Scientist: The binder covers a stretch of strands and adjoining loops on a YceI family protein.

The target sequence is MRFTSNVKVTGMKASKGQMENGTSFDSTKAYTETPLDDSKGTAKGFAVAEFTLGTSAEFDKYKHLPFPFEAAADLELVTNGKTQKTVMHSLKPVEMSRPAKAG

The starting 80-residue minibinder is SLDAYDMRNPRDRQAALLFLVQQADSYDKKGDMDGLIRFLEDKARRYPSMARYLRSAARVARRERDFRATKEELIRRMSQ

This is the structural model for those sequences.
């Protein structure tokens, strides 16, 4: 099932190579801000969620942006037979042309 | 915390949806359906502006006991 979310992208990392078992990898990871669950009064603030976003070349589209940036993420809930995960298909940065106010 | 999101703001509703899906993912990894149901019901009591979405997802979780079906209900209710 596909859905859109507004995310705060706090980092990105490109990775390309081959694992010892012969498996190749070629990916960009996007790191987004996720609120902590504070319902027990034992946590505040945010943690980081990781998504794979295309190949390592994808990072070049964003590496010039000031981090963190807000973006509309195109997401999909998929099953891997045993578990489910949310995959990220694209990011569209919002308000790219202007910095946020000095804060 | 869901306190950071203004449900009148479509961007904040979308961010709240992702937070809820990610929390459901955490329960899914543990296989803890009863924990997910408690989480959804507790959040519905705490955040009245989301209560109808969260209770709808909790009903699906109780009826179907399927993590995917529960996440899909959240997405269906809260997506633009």
């Amino acid at each position: 099932m596909r859905f859109t979310s507004n995310v705060k992208v706090t980092g990105m990392k490109a990775s390309k190579g081959q694992m010892e078992n012969g498996t190749s990898f070629d990916s960009t990871k996007a790191y987004t801000e996720t609120p902590l669950d504070d319902s027990k009064g034992t946590a505040k603030g945010f943690a980081v969620a990781e998504f794979t976003l295309g190949t390592s070349a994808e990072f070049d589209k964003y590496k010039h942006l000031p981090f963190p940036f807000e973006a509309a993420a195109d997401l999909e809930l998929v099953t891997n037979g045993k578990t489910q995960k949310t995959v990220m298909h694209s990011l569209k940065p919002v308000e790219m042309s202007r910095p946020a106010k000095a804060g | 915390s869901l306190d950071a999101y203004d449900m009148r703001n479509p961007r904040d509703r979308q961010a709240a949806l992702l937070f809820l899906v990610q929390q459901a993912d955490s329960y899914d990894k543990k296989g803890d359906m009863d924990g997910l149901i408690r989480f959804l019901e507790d959040k519905a009591r705490r955040y009245p502006s989301m209560a109808r979405y969260l209770r709808s997802a909790a009903r699906v979780a109780r009826r179907e006991r399927d993590f995917r079906a529960t996440k899909e209900e959240l997405i269906r209710r809260m997506s633009q």

Colleague: Every structure and binding outcome we discuss is computed rather than measured.

Scientist: The first mutant combines binder edits p.Gln14Arg, p.Asp25Ile and p.Met50Ala. Gln14 meets target Thr4 and Ser5, Asp25 grazes target Thr86, and Met50 has no steady partner. What happens?

Colleague: Predicted affinity is higher, making this the current lead. Arg14 keeps those contacts, Ile25 rests against target Leu77 and Gln84, and binder Asp28 hydrogen-bonds to that glutamine. Isoleucine probably suits the nonpolar leucine better than aspartate does, though no edit is isolated.

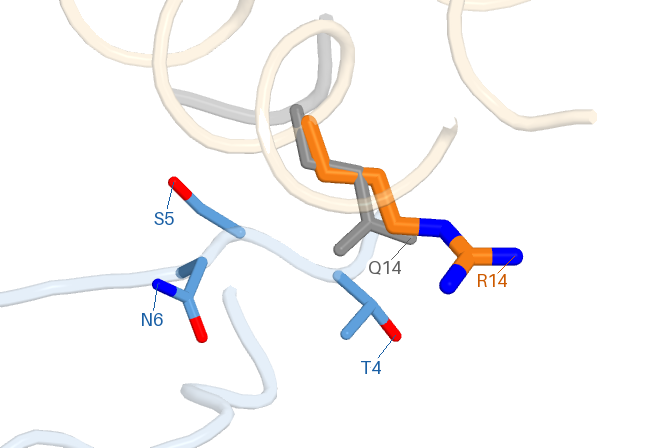
Edit p.Gln14Arg beside target Thr4, Ser5 and Asn6, with the old side chain gray, the new orange and target residues blue. In every panel, a dashed line is a polar contact in that particular model; some don't hold up in repeat predictions, and the text doesn't count them.

Scientist: What about p.Asn9Asp with p.Arg11Met? Asn9 makes no lasting contact, while Arg11 touches target Asn6 and Arg98 and salt-bridges target Glu70.

Colleague: The mutant scores far below the current lead and cannot be placed reliably. Losing the charge pair may contribute.

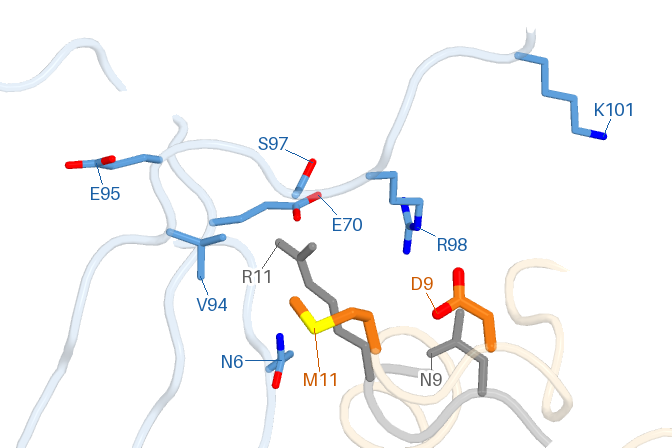
Edits p.Arg11Met and p.Asn9Asp near target Asn6, Glu70 and Arg98.

Scientist: And p.Phe19Ser with p.Arg76Glu? Phe19 lies against target Pro35 and Asp37; Arg76 has no regular partner.

Colleague: They are predicted to impair binding severely, leaving the binder's position uncertain. Serine probably cannot replace an aromatic ring against proline.

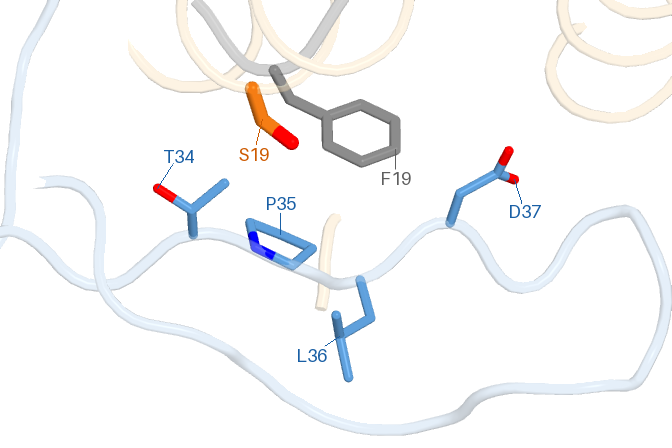
Edit p.Phe19Ser near target Pro35 and Asp37.

Scientist: Take p.Arg11Gln with p.Leu18Phe. Arg11 pairs with target Glu70, and Leu18 nestles among target Phe3, Ser5, Phe51 and Leu75.

Colleague: Predicted affinity is much lower, with no dependable arrangement. Glutamine lacks the charge, and phenylalanine may crowd that largely hydrophobic patch.

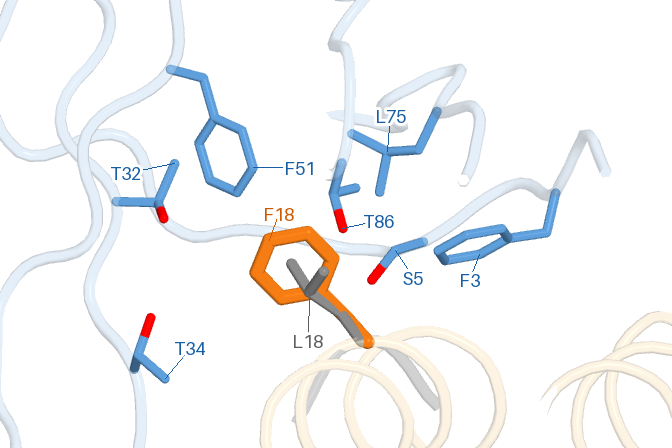
Edit p.Leu18Phe, overlaid on the earlier pose, near target Phe3, Phe51 and Leu75.

Scientist: How do p.Gln22Asn, p.Lys29Val and p.Lys71His fare? Gln22 skims target Phe51 and Thr86, and Lys29 skims target Gln84. Lys71 hydrogen-bonds to that glutamine and touches target Leu77.

Colleague: They are predicted to destabilize the complex greatly. No trustworthy structure emerges, so contacts cannot explain why.

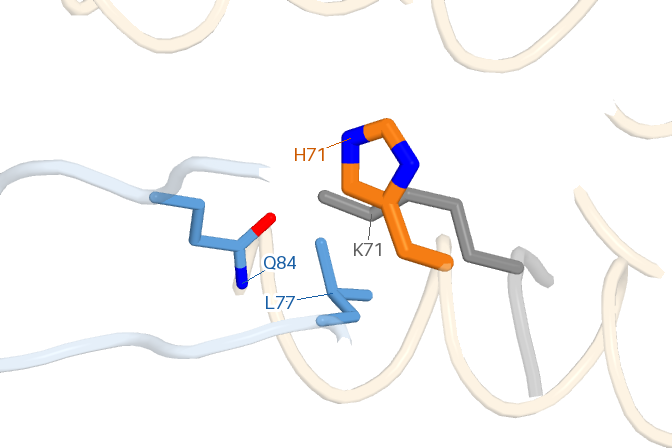
Edit p.Lys71His near target Leu77 and Gln84.

Scientist: Consider p.Val21Ile, p.Arg46Tyr and p.Ile75Met. Val21 touches target Phe3, Arg46 salt-bridges target Asp38, and Ile75 meets target Met1 and Phe3.

Colleague: This scores far below the current lead, with its placement unresolved. Altered packing around target Phe3 or the missing charge could be responsible.

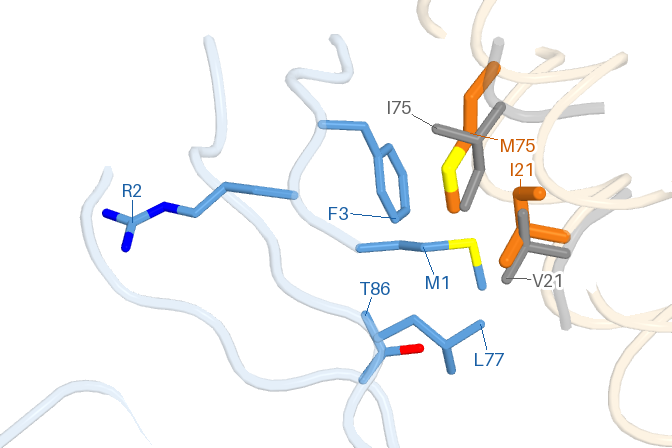
Edits p.Ile75Met and p.Val21Ile near target Met1 and Phe3.

Scientist: What of p.Asn9Tyr, p.Ala15His and p.Leu18Phe? Asn9 lacks a steady partner, Ala15 touches target Asn6, and Leu18 occupies the hydrophobic patch.

Colleague: Predicted affinity falls sharply, and the binding geometry is uncertain. All three side chains grow, which suggests crowding.

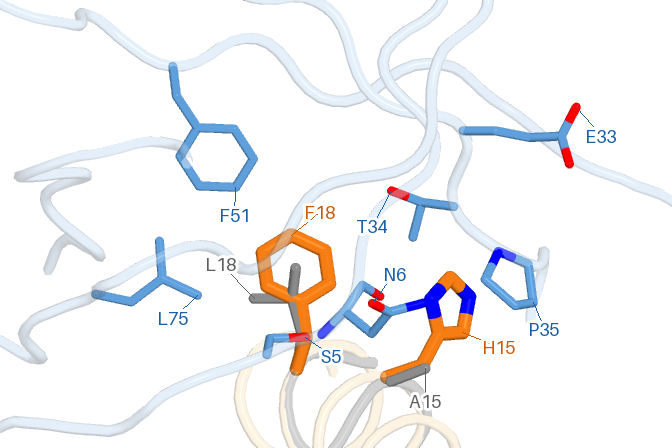
Edits p.Leu18Phe and p.Ala15His, overlaid on the earlier pose, near target Asn6, Phe51 and Leu75.

Scientist: And p.Leu17Ala alone? Leu17 leans on target Phe3.

Colleague: That is predicted to impair binding greatly, leaving no reliable placement. Alanine is probably too short to cover the ring.

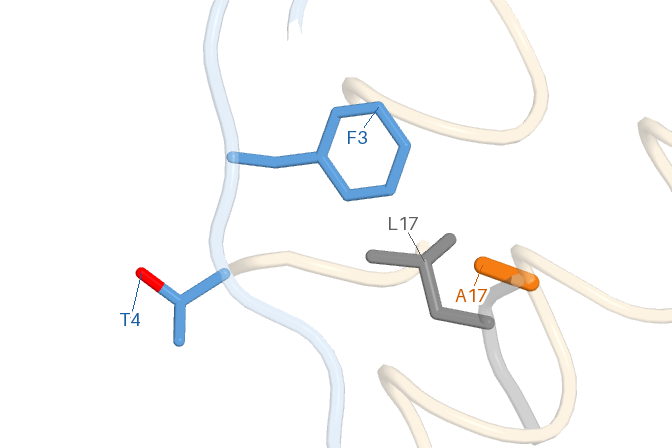
Edit p.Leu17Ala near target Phe3 and Thr4.

Scientist: Binder Phe39 just brushes target Asp37. What does p.Phe39Tyr do?

Colleague: It scores below the current lead. Tyrosine makes the same faint contact, while binder Arg11 and Arg14 lose packing against target Asn6 and Ser5, respectively. The local contacts offer no explanation.

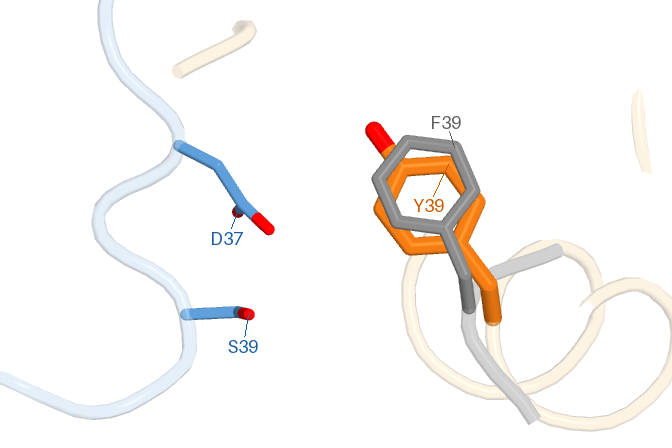
Edit p.Phe39Tyr near target Asp37 and Ser39.

Scientist: How about p.Arg11Ser with p.Phe19Ile, where the old residues meet target Glu70 and Pro35, respectively?

Colleague: The pair is predicted to destabilize the complex markedly, and no convincing fit appears. Losing the charge, the flat ring or both may matter.

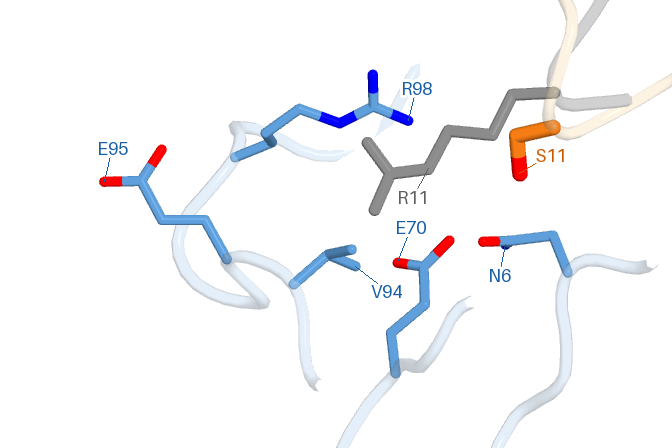
Edit p.Arg11Ser, overlaid on the earlier pose, near target Asn6 and Glu70.

Scientist: Then p.Asn9Phe with p.Arg11Lys? Of these, only Arg11 steadily engages the target, including its Glu70.

Colleague: Predicted affinity is far lower, without a reliable structure. Positive charge alone may not replace arginine, or phenylalanine may disturb the binder's loop.

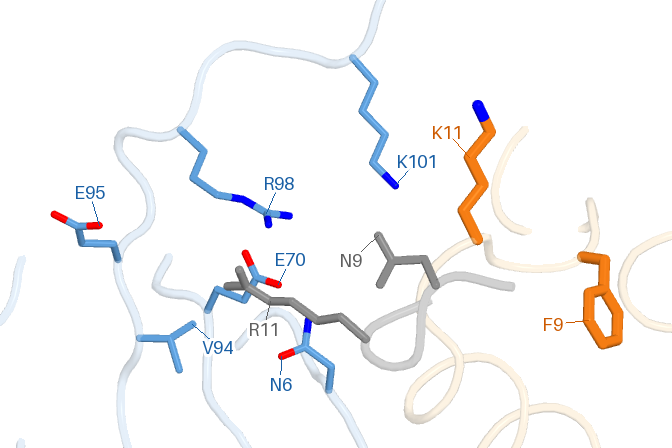
Edits p.Arg11Lys and p.Asn9Phe, overlaid on the earlier pose, near target Glu70 and Arg98.

Scientist: Take p.Ser1Phe, p.Arg11Thr and p.Lys71Ile. Ser1 shares a backbone hydrogen bond with target Leu36, Arg11 has its salt bridge, and Lys71 meets target Leu77 and Gln84.

Colleague: The mutant scores below the current lead. Phe1 touches target Pro35 and Ile71 keeps both partners, but Thr11 only grazes target Asn6. The lost salt bridge may outweigh any gains.

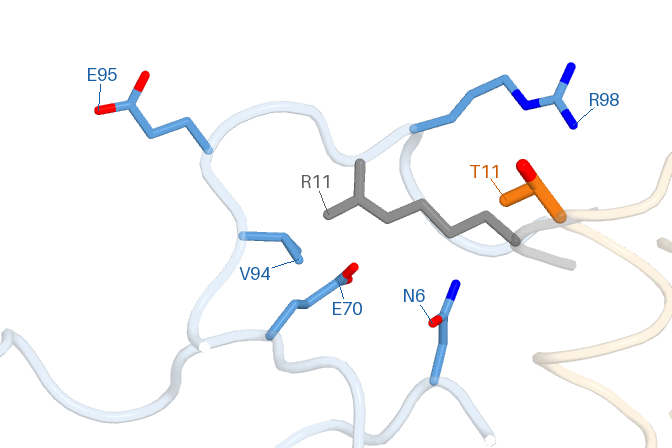
Edit p.Arg11Thr near target Asn6 and Glu70.

Scientist: Binder Glu72 rests against target Met1. What follows from p.Glu72Gln?

Colleague: Predicted affinity is essentially unchanged, so the current lead stays. Glutamine keeps the contact, suggesting the charge matters little.

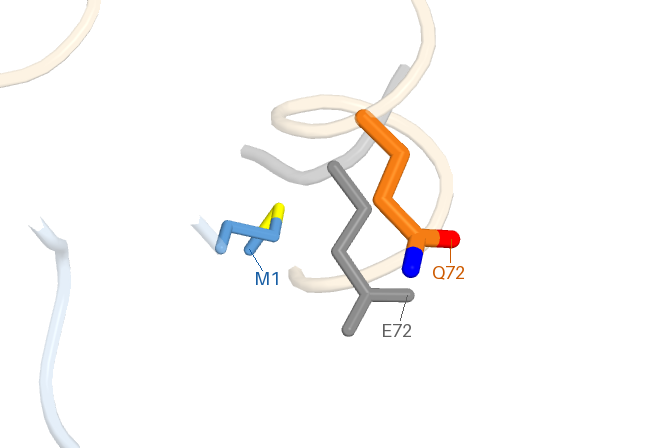
Edit p.Glu72Gln beside target Met1.

Scientist: And p.Lys71Leu alone, replacing the lysine that touches target Leu77 and hydrogen-bonds to target Gln84?

Colleague: It is predicted to improve binding and joins the current lead. Leu71 lies against both residues without the hydrogen bond. Nonpolar packing seems to suit this spot; the earlier isoleucine's effect may have been masked by its companion edits.

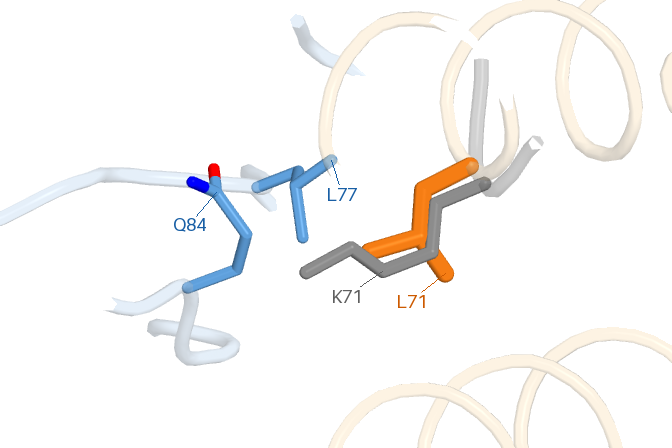
Edit p.Lys71Leu near target Leu77 and Gln84.

Scientist: What about p.Ser1Thr, p.Asp28Glu and p.Ile75Arg? Ser1 now skims the target around Leu36, Asp28 hydrogen-bonds to target Gln84's backbone, and Ile75 contacts target Met1, Phe3 and Leu77.

Colleague: Together they score far below the current lead. Thr1 hydrogen-bonds to target Asp38 and Glu28 to target Gln84, but Arg75 loses target Leu77. Placing a charge among hydrophobic residues is one plausible cost.

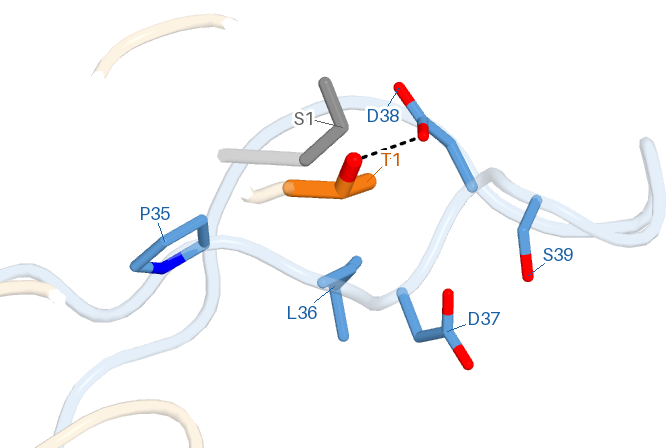
Edit p.Ser1Thr near target Asp37 and Asp38.

Scientist: Consider p.Leu18Tyr with p.Arg68Asn. Leu18 touches target Phe51 and Leu75; Arg68 hydrogen-bonds to target Gln84 and the backbone of target Leu77.

Colleague: Predicted affinity is much lower. Tyr18 leaves target Phe51 and hydrogen-bonds to target Thr32, while Asn68 loses both hydrogen bonds. Tyrosine may be too bulky, and asparagine too short.

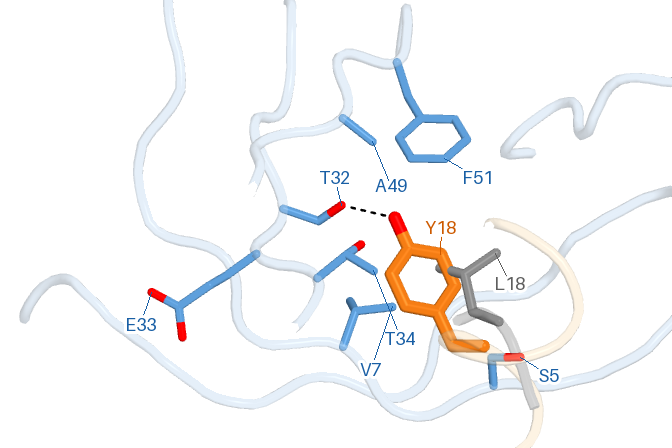
Edit p.Leu18Tyr near target Ser5, Thr32 and Phe51.

Scientist: How do p.Ala24Gly and p.Phe39Asp fare? Ala24 has no steady target contact, and Phe39 brushes target Asp37.

Colleague: They are predicted to stabilize the complex, and both enter the current lead. Asp39 salt-bridges target Lys40, which may outweigh repulsion from target Asp37, though glycine's share is unknown.

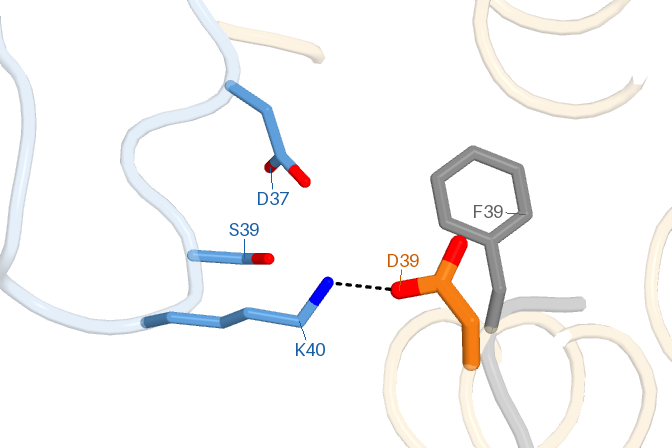
Edit p.Phe39Asp near target Asp37 and Lys40.

Scientist: And p.Arg14Gln, p.Phe19Tyr and p.Ile25Asn? Arg14 meets target Thr4 and Ser5, Phe19 target Pro35 and Asp37, and Ile25 target Gln84 and Lys85.

Colleague: These are predicted to impair binding. Gln14 keeps its position's contacts, Tyr19 loses target Asp37, and Asn25 trades its packing for a hydrogen bond to target Thr86. Reduced packing may be the cost.

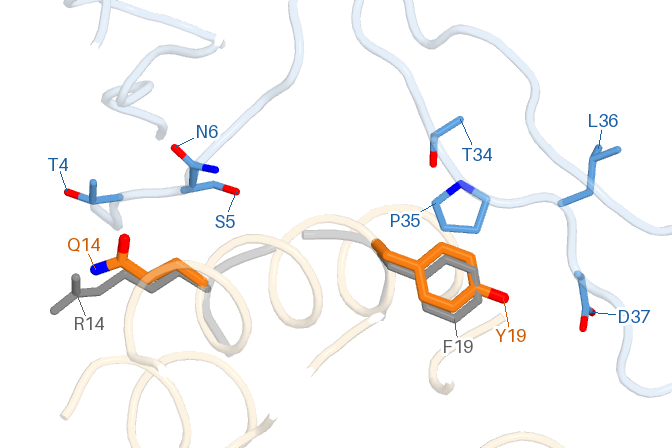
Edits p.Arg14Gln and p.Phe19Tyr near target Ser5, Pro35 and Asp37.

Scientist: What of p.Arg14Gln with p.Asp39Phe? Arg14 lies along target Thr4 and Ser5, and Asp39 pairs with target Lys40.

Colleague: This scores below the current lead. Gln14 holds the same contacts, while Phe39 touches target Asp37 but forms no salt bridge. That loss probably matters, although neither edit is isolated.

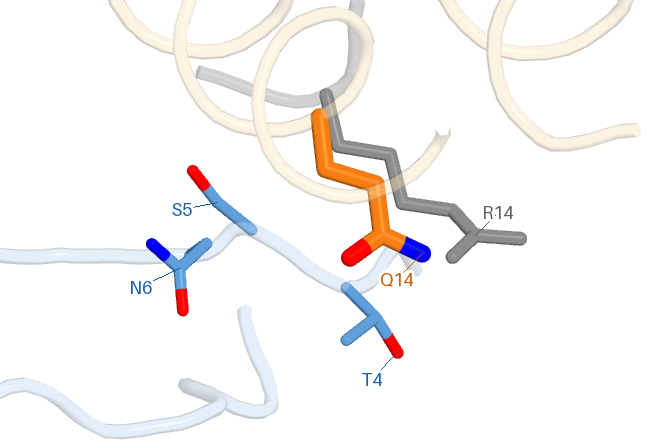
Edit p.Arg14Gln near target Thr4 and Ser5.

Scientist: Which design is best overall?

Colleague: The one carrying p.Gln14Arg, p.Ala24Gly, p.Asp25Ile, p.Phe39Asp, p.Met50Ala and p.Lys71Leu, whose predicted affinity is far higher than the starting design's.

Its sequence is SLDAYDMRNPRDRRAALLFLVQQGISYDKKGDMDGLIRDLEDKARRYPSAARYLRSAARVARRERDFRATLEELIRRMSQ

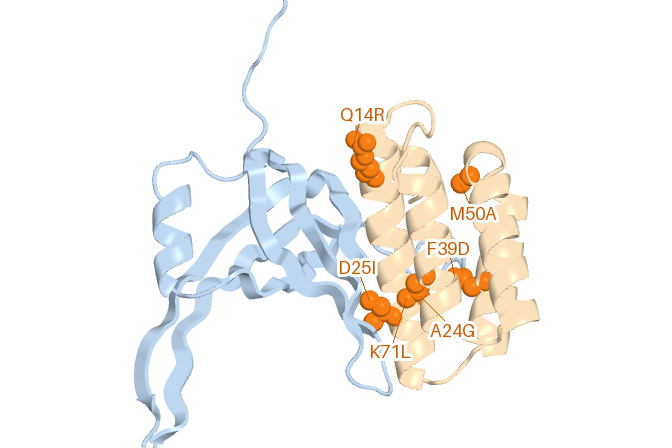
The final complex, with the target pale blue, the binder pale orange and side chains differing from the start as orange spheres.

Scientist: So what does this target want from a binder?

Colleague: The predictions favor nonpolar side chains over its strands: binder Leu17, Leu18, Val21 and Ile75 around target Phe3, binder Ile25 against target Gln84 and Lys85, and binder Leu71 against target Leu77 and Gln84. Leu17 and Leu71 have the clearest support, from single edits.

Around that core, they favor binder Phe19 against target Pro35, Arg11 by target Asn6, and hydrogen bonds from binder Arg14, Asp28 and Arg68. The target's charged loop is matched by opposite charges, with binder Asp39 facing target Lys40 and binder Lys43 facing target Asp37.

They disfavor trimming binder Leu17 to alanine or placing tyrosine at position 39. With less certainty, because the edits come in groups, they also argue against aromatics at binder position 18, a charge at 75, and replacing Arg11 or Phe19.